# Shaping a minibinder against the thioesterase PaaI

A methionine, long, flexible and oily, juts from a helix of the target, the acyl-coenzyme A thioesterase PaaI from Pseudomonas. Around it gather several side chains of a 92-residue minibinder. All the structures and binding effects described here are computed predictions, and none has been measured.

Target sequence: MSDLLDVSQASTMLRQMLPLYESIGLTVEHMSDVLECSVPFSRHNQNHLGTLHAGVQWSAAEMLGGLLYMTHMQTLGNCSPVVCEVSIKFLKAATSRIRARTRFDADQVQALKATLDSENKAFFDLNIELLDDADLVVSTVVAKYRYRRVNP

Starting binder: SEEEKRKLRKLKRALENAKPEDLYETVKNADPDVWKYMMIYDSESFLKMAKILADMLQIKKNGVYLPASQKKLEELRKKAIKEIEKALKEIN

Co-folded model of the target and the binder:
């Protein structure tokens, strides 16, 4: 078994590193081929209409690029992840706790590693769903990331 | 950078000077940038530090003043300092 963080440890570290995630109550739920985090339907996270603030939805989805790195950092090695572009579509009102979820399987991780090893940088997209407590998709996101080697 | 190194050295000194019972809070209250720099420059040391923090928290829950806890906390102090030193070598 590797020395990878579990979801509780990852949640703690993300909140320690990034006060935004502490402020919105972000919690890591899955760190495998499925990457998932959640944010509560707290008063802090609501907009003026009483639905989940668009910025909170954006933040939960965007964090999955960093979660990918935390999940696979022993494989990928030292690199610096940066978001390049985020496109979000709001499909339904978000009125519960929301989970941002994507899949990034082992073949994709290996392809990313191969590109980083040869090019010192790599670009990839995450296709993300935001789900309410009824498992309805309330928003979709395409997030584009760049990873760069540090000290190649 | 020297700024990045200075922040890691500040945590190292804080760990060297803390009482065993204060080690968890010392690491927990470290500048968030220390965690970011460790993750970026030396992900292995980052993972080990995260595990050390979790172990310190468990000891705090079990009773920080117990002789066994004090002994384990001294071991964790040494490990934490070692990981910071490893990360410092990776920063230019």
């Amino acid at each position: 078994m590797s020395d990878l963080l579990d979801v509780s440890q990852a949640s703690t570290m993300l909140r320690q590193m990034l006060p935004l995630y502490e402020s919105i109550g972000l919690t890591v739920e899955h760190m495998s081929d499925v990457l998932e985090c959640s944010v509560p339907f707290s008063r802090h996270n609501q907009n003026h209409l009483g639905t989940l603030h668009a910025g909170v939805q954006w933040s939960a989805a965007e964090m999955l690029g960093g979660l990918l790195y935390m999940t696979h950092m022993q494989t990928l090695g030292n690199c610096s992840p940066v978001v390049c572009e985020v496109s979000i579509k709001f499909l339904k009102a978000a009125t519960s706790r929301i989970r941002a979820r994507t899949r990034f399987d082992a073949d994709q991780v290996q392809a990313l590693k191969a590109t980083l090893d040869s090019e010192n940088k790599a670009f990839f997209d995450l296709n993300i769903e935001l789900l309410d407590d009824a498992d309805l998709v309330v928003s979709t996101v395409v997030a584009k990331y760049r990873y760069r080697r540090v000290n190649p | 950078s020297e700024e990045e190194k200075r922040k890691l050295r500040k945590l190292k000194r804080a760990l060297e000077n803390a009482k065993p019972e204060d080690l968890y809070e010392t690491v927990k209250n470290a500048d968030p940038d220390v965690w970011k720099y460790m993750m970026i420059y030396d992900s292995e040391s980052f993972l080990k530090m995260a595990k050390i923090l979790a172990d310190m928290l468990q000891i705090k829950k079990n009773g920080v003043y117990l002789p066994a806890s004090q002994k384990k906390l001294e071991e964790l102090r040494k490990k934490a300092i070692k990981e910071i030193e490893k990360a410092l070598k990776e920063i230019n």

That methionine is the target's Met17, which forms a nonpolar patch with Met13, Met70 and Met73. Each candidate mutates the binder and is compared with the template, meaning the best design so far.

## The methionine patch and its rim

The binder's Phe46 rests against the target's Met13, Met17 and Met73. How does alanine in place of Phe46 look for binding? Poor; predicted binding deteriorates. The candidate has no reliable docked position. Methionines mold well around aromatic rings, and a methyl group probably leaves that space unfilled.

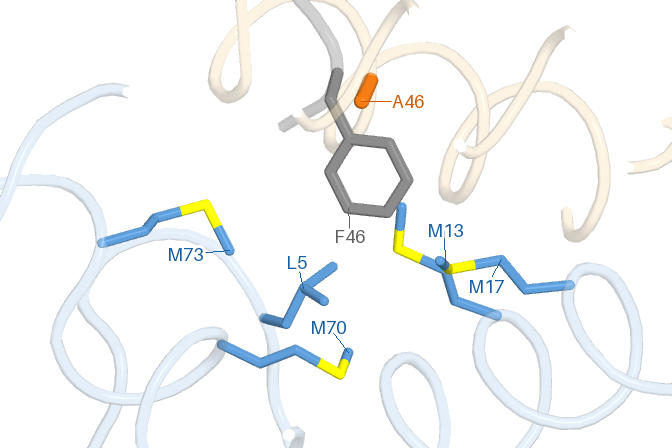
Alanine in place of Phe46 near the target's Met13, Met17 and Met73, with the old side chain gray, the new one orange and target residues blue. Each close-up shows one of several predicted models, with close polar atoms joined by dashes; only those that persist from model to model count as bonds in the text.

The binder's Lys28 lies against the target's Gln16. Does arginine in place of Lys28, with tyrosine in place of Phe46, undermine what the template does well? Yes, the prediction is that it does. The modelled placement becomes uncertain. Tyrosine's hydroxyl may lack a partner among the methionines, but the arginine could also be responsible.

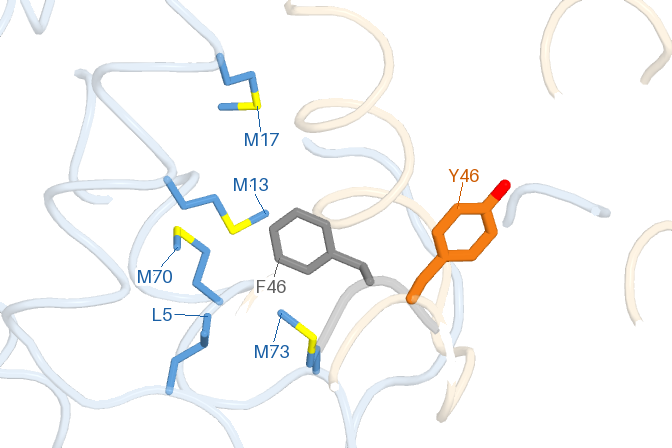
Tyrosine in place of Phe46, near the target's Met13, Met17 and Met73.

The binder's Met39 packs against the target's Met17, Tyr69 and Met73, while the backbone of its Glu90 hydrogen-bonds to the target's Asn151. Is binding enhanced by leucine in place of Met39 and tyrosine in place of Glu90? No, it is predicted to diminish. No dependable arrangement emerges. Branched leucine may fit less well than pliable methionine, though neither mutation is tested alone.

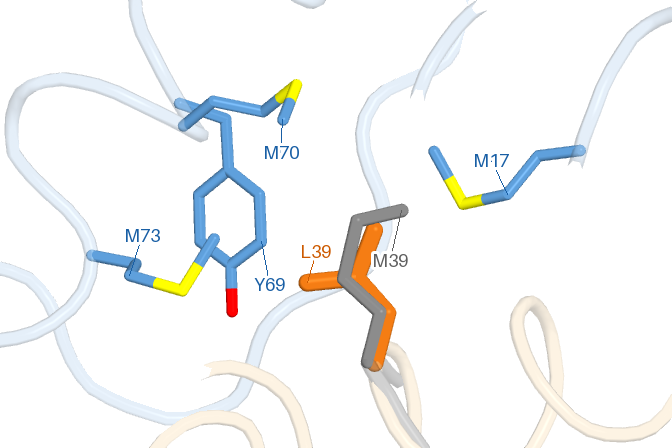
Leucine in place of Met39, laid onto the earlier design's pose near the target's Met17, Tyr69 and Met73.

The binder's Ser43 touches the target's Met73 and hydrogen-bonds to its Asn78, close to where Phe46 meets the patch. How does methionine in place of Ser43, with tryptophan in place of Phe46, look for binding? Unfavorable; computed binding falls. The docking is too uncertain to show contacts. Two larger side chains may crowd this corner, and serine's hydroxyl is lost as well.

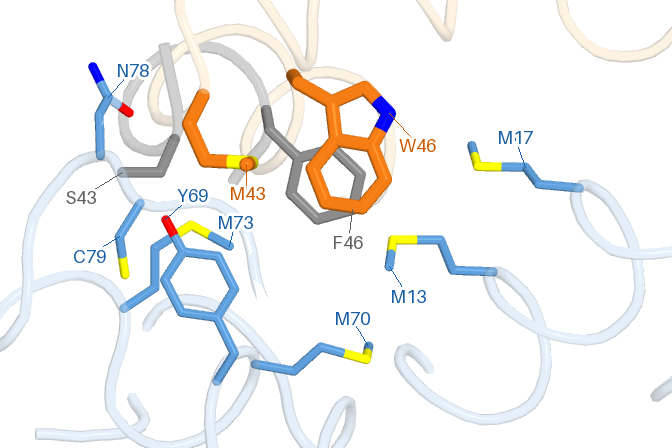
Methionine in place of Ser43 and tryptophan in place of Phe46, near the target's Met13, Met17, Met73 and Asn78.

The binder's Lys36 only grazes the target's Met17. Does glutamine in place of Lys36 undermine the template's predicted hold? No, it builds on it, and this candidate becomes the template. Glutamine also just brushes Met17, while farther away the binder's Lys51 gains a hydrogen bond to the backbone of the target's Asp3. The local contacts do not explain the gain.

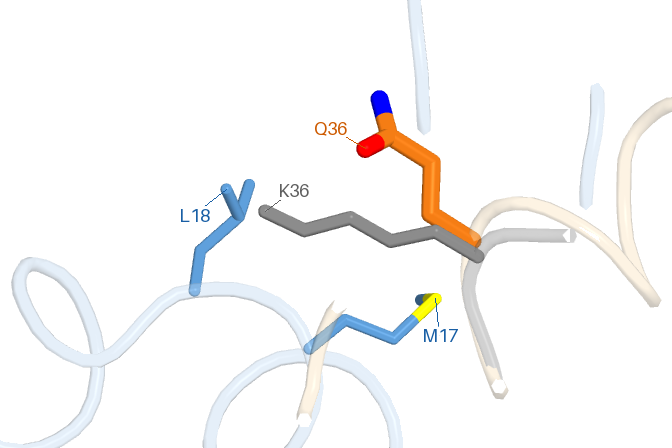
Glutamine in place of Lys36, near the target's Met17 and Leu18.

The binder's Trp35 covers the target's Met13 and Met17, and its Ala50 meets Leu5 and Met13. Is binding enhanced by leucine in place of Trp35 and isoleucine in place of Ala50? No, it is sharply diminished in the prediction. The binder finds no convincing position. Losing the broad ring could uncover the methionines, while isoleucine could overfill a tight spot; either might suffice.

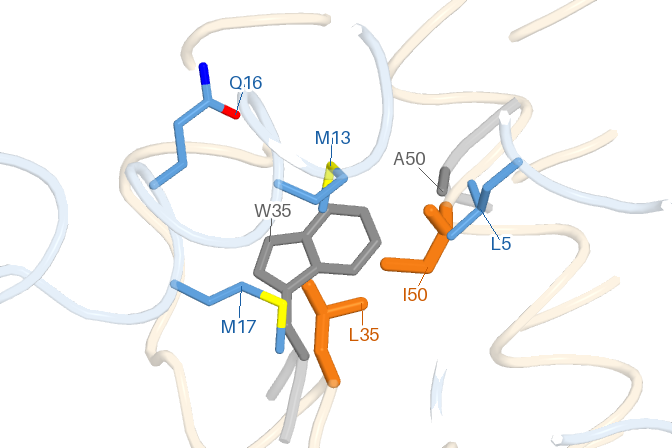
Leucine in place of Trp35 and isoleucine in place of Ala50, near the target's Leu5, Met13, Gln16 and Met17.

In this template, Phe46 touches the target's Met13, Met17, Met70 and Met73, and Glu90 keeps its backbone bond to the target's Asn151. How does asparagine in place of Phe46, with tyrosine in place of Glu90, look for binding? Very poor; modelled binding deteriorates greatly. No trustworthy pose results. A small polar amide seems ill suited to these methionines, although the tyrosine may share the blame.

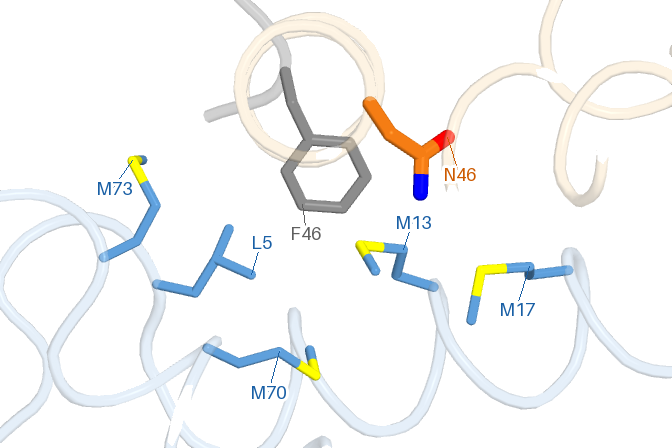
Asparagine in place of Phe46, near the target's Met13, Met17, Met70 and Met73.

## Around the target's Asn78 loop

The binder's Ile40 sits against the target's Ser80 and Val150. Does tyrosine in place of Ile40 undermine the template's fit? Yes, predicted binding suffers. The tyrosine scarcely reaches the target's Asn78, and the binder shifts. Its Tyr41 and Ser43 lose their backbone hydrogen bonds to Asn78, despite new contacts elsewhere, such as binder Asp55 with target Gln9. The ring may be too bulky to sit where isoleucine does.

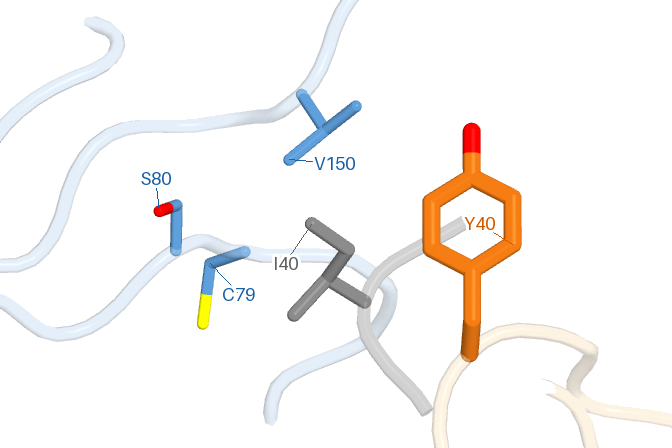
Tyrosine in place of Ile40, near the target's Cys79, Ser80 and Val150.

The binder's Tyr41 leans on the target's Val150 and bonds through its backbone to Asn78, while Lys28 now has only slight contact with the target's Gln16. Is binding enhanced by arginine in place of Lys28 and serine in place of Tyr41? No, the computed result is far weaker. The binder cannot be placed with any assurance. Serine gives up the ring's packing surface, but arginine appears in an earlier losing pair too, so the cause stays open.

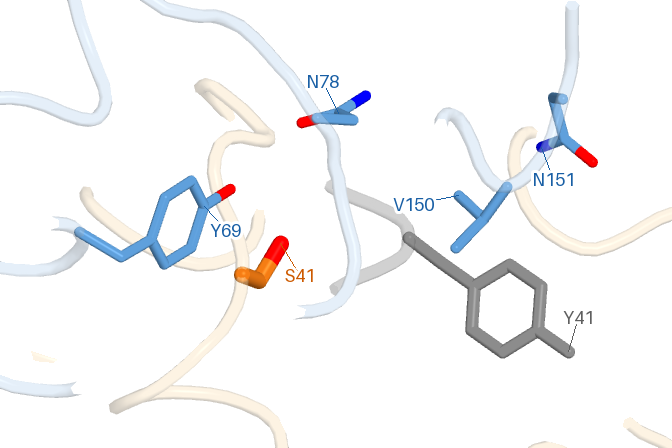
Serine in place of Tyr41, laid onto the earlier design's pose near the target's Tyr69, Asn78, Val150 and Asn151.

The binder's Ile40 still meets the target's Ser80 and Val150, and its Asp42 hardly touches Asn78. How does leucine in place of Ile40, with alanine in place of Asp42, look for binding? Promising: predicted binding improves, and both mutations enter the template. The binder shifts, with Leu40 packing on Val150 and making a backbone hydrogen bond to the target's Tyr69. Ala42 nestles against the target's Met73 and Gly77 and takes over from Tyr41 in bonding to Asn78 through the backbone. The binder's Lys28 also gains a backbone bond to the target's Gln16. A small, uncharged residue plausibly lets the loops approach closely, though the credit belongs to the pair.

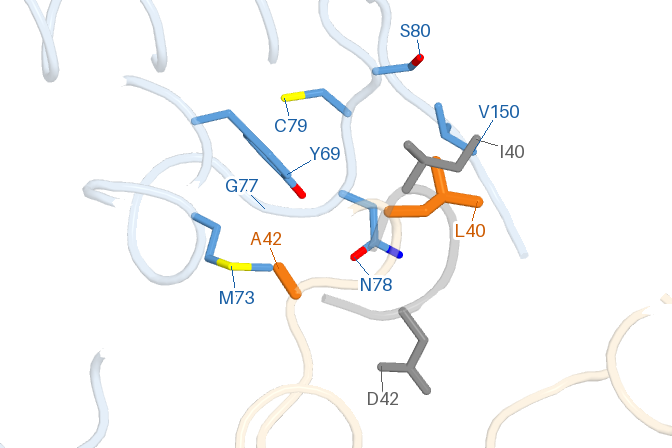
Leucine in place of Ile40 and alanine in place of Asp42, near the target's Tyr69, Met73, Gly77, Asn78 and Val150.

## The binder's outer surface and third helix

Neither Leu66, on a binder strand, nor Lys79, on a binder helix, has lasting contact with the target. Does lysine in place of Leu66, with glutamate in place of Lys79, undermine the template? No, it builds on it in the prediction, and both mutations are kept. The new residues also stay clear of the target. The binder's Pro32 regains contact with the target's Met17, while its Gln58 lets go of Ser8. These contacts offer no clear explanation, and an effect on the binder's own fold is only a guess.

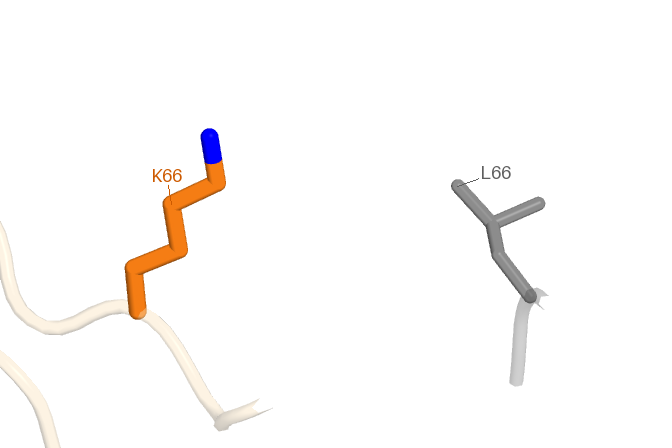
Lysine in place of Leu66, with the old binder laid onto the new pose and no target residue near enough to draw.

The binder's Gln36 now packs against the target's Met17. Is binding enhanced by arginine in place of Gln36? Yes, predicted binding is enhanced, and arginine joins the template. It keeps the Met17 contact, while the binder's Pro32 loses its own. Arginine's long chain and flat tip may cover methionine well. Since glutamine and arginine each improve on their predecessor, charge alone seems an unlikely explanation.

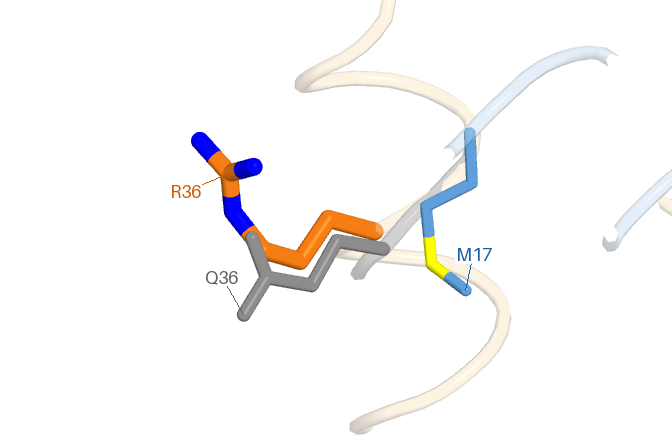
Arginine in place of Gln36, beside the target's Met17.

## The target's N-terminal stretch and the flanking contacts

The binder's Tyr41 now rests on the target's Pro152. Its Lys51 hydrogen-bonds to the backbone of the target's Ser2 and Leu4 and packs against Leu4 and Gln9. How does histidine in place of Tyr41, with glutamate in place of Lys51, look for binding? Very poor; predicted binding drops steeply. Histidine merely skims the target's Met73 and Asn78, and glutamate keeps the packing but loses the hydrogen bonds. Glutamate cannot donate to backbone carbonyls as lysine can, and may be repelled by the target's Asp3, though the histidine could matter too.

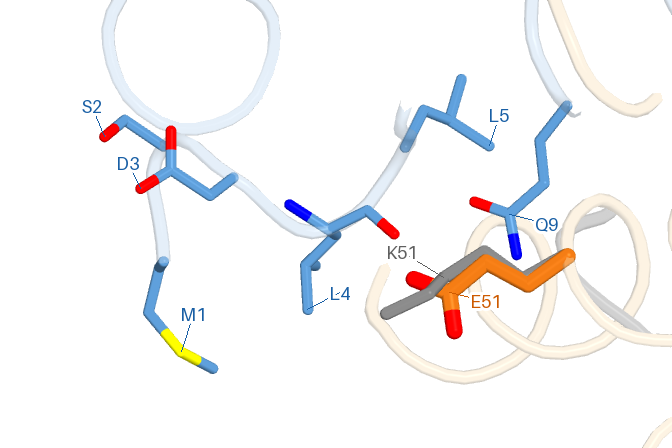
Glutamate in place of Lys51, near the target's Ser2, Asp3, Leu4 and Gln9.

The binder's Ala54 touches the target's Gln9 and Thr12. Does valine in place of Ala54 undermine the template? No, it keeps pace in the prediction, and the template retains alanine. Valine meets the target's Leu5 and Gln9. The binder gains some packing elsewhere, but its Lys28 stops hydrogen-bonding to the target's Gln16, so gains and losses may cancel.

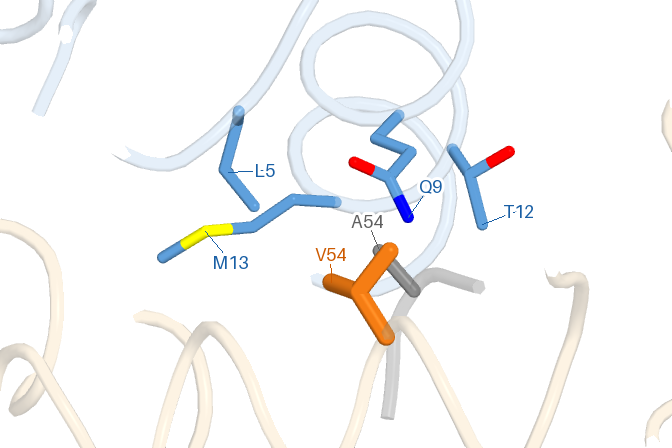
Valine in place of Ala54, near the target's Leu5, Gln9 and Thr12.

The binder's Leu40 now lies only lightly against the target's Tyr69, Asn78 and Pro152, and its Gln58 hydrogen-bonds to Thr12. Is binding enhanced by asparagine in place of Leu40 and alanine in place of Gln58? No, it is expected to be greatly diminished. Asparagine settles on the target's Ser80, and alanine makes no lasting contact. As the binder shifts, its Tyr41 and Ser43 regain backbone bonds to Asn78, but Met39 leaves the target's Met70 and Ala42 leaves Met73. The lost methionine packing and Thr12 bond may outweigh what is recovered.

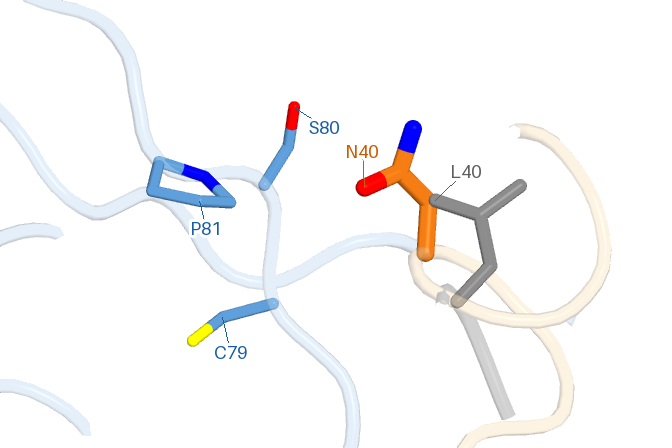
Asparagine in place of Leu40, near the target's Cys79, Ser80 and Pro81.

The binder's Ala42 fits against the target's Met73, Gly77 and Asn78, and its Leu47 against Asp3, Leu5 and Gln74. How does glutamate in place of Ala42, with arginine in place of Leu47, look for binding? Poor; computed binding deteriorates. Glutamate keeps the backbone bond to Asn78 and the Met73 contact, but trades Gly77 for Gln74. Arginine forms a salt bridge with Asp3 and loses Leu5, while the binder's Ala50 comes off the target's Met13. An exposed salt bridge may be poor compensation for snug nonpolar packing.

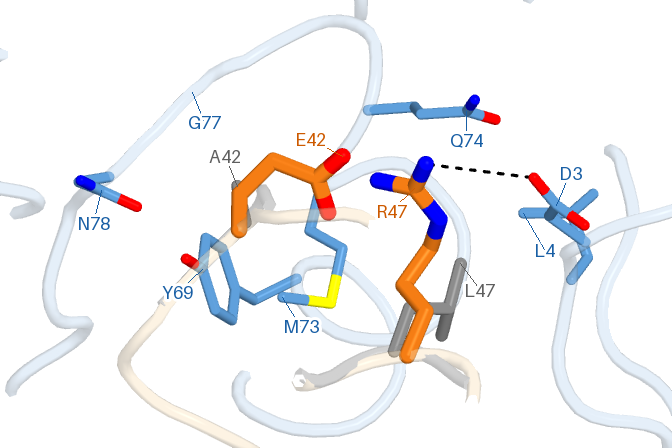
Glutamate in place of Ala42 and arginine in place of Leu47, near the target's Asp3, Met73, Gln74, Gly77 and Asn78.

The binder's Pro32 makes only glancing contact with the target's Gln16 and Met17. Does phenylalanine in place of Pro32 undermine the template? Yes, severely, according to the prediction. The ring makes the same faint contacts, and the binder's Lys28 loses its hydrogen bonds to Gln16. Proline may help shape the start of its helix and thereby position Lys28.

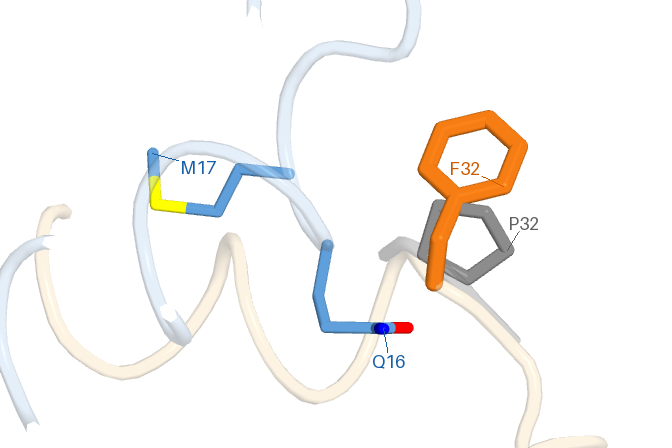
Phenylalanine in place of Pro32, near the target's Gln16 and Met17.

## What the target wants from a binder

The best design carries Arg36, Leu40, Ala42, Lys66 and Glu79. It is predicted to bind far better than the starting binder, with a confidently modelled interface.

Final binder: SEEEKRKLRKLKRALENAKPEDLYETVKNADPDVWRYMMLYASESFLKMAKILADMLQIKKNGVYKPASQKKLEELRKEAIKEIEKALKEIN

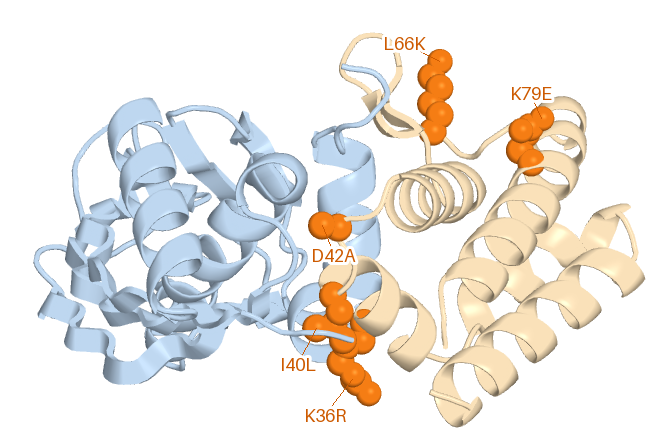
The whole final complex, with the target pale blue, the binder pale orange and the side chains that differ from the start as orange spheres.

The predictions favor covering the target's Met13, Met17 and Met70 with broad or flexible side chains: the binder's Trp35, Met39 and Arg36, with little Ala50 alongside. They also favor keeping Phe46. It is not among the main contacts of the final model, but every candidate that replaces it fares worse.

At the target's Met73, Gly77 and Asn78, the favored arrangement is a small residue at binder position 42 with its backbone free to hydrogen-bond, next to aliphatic Leu40 and a Tyr41 that rests on the target's Pro152. At the target's N-terminal end, it is nonpolar Leu47 against Leu5 and a donor, Lys51, for the backbone of Ser2 and Leu4. Around the rim, the binder's Lys28 pairs with the target's Gln16 and Glu22, Asp55 with Gln9, and Gln58 with Thr12. Position 54 tolerates alanine or valine.

Single mutations argue against alanine at binder position 46 and against aromatic rings at 32 and 40. Paired mutations, whose evidence is less direct, caution against shrinking Trp35 or Tyr41, reversing the charge of Lys51, or trading close packing at 42 and 47 for charged side chains.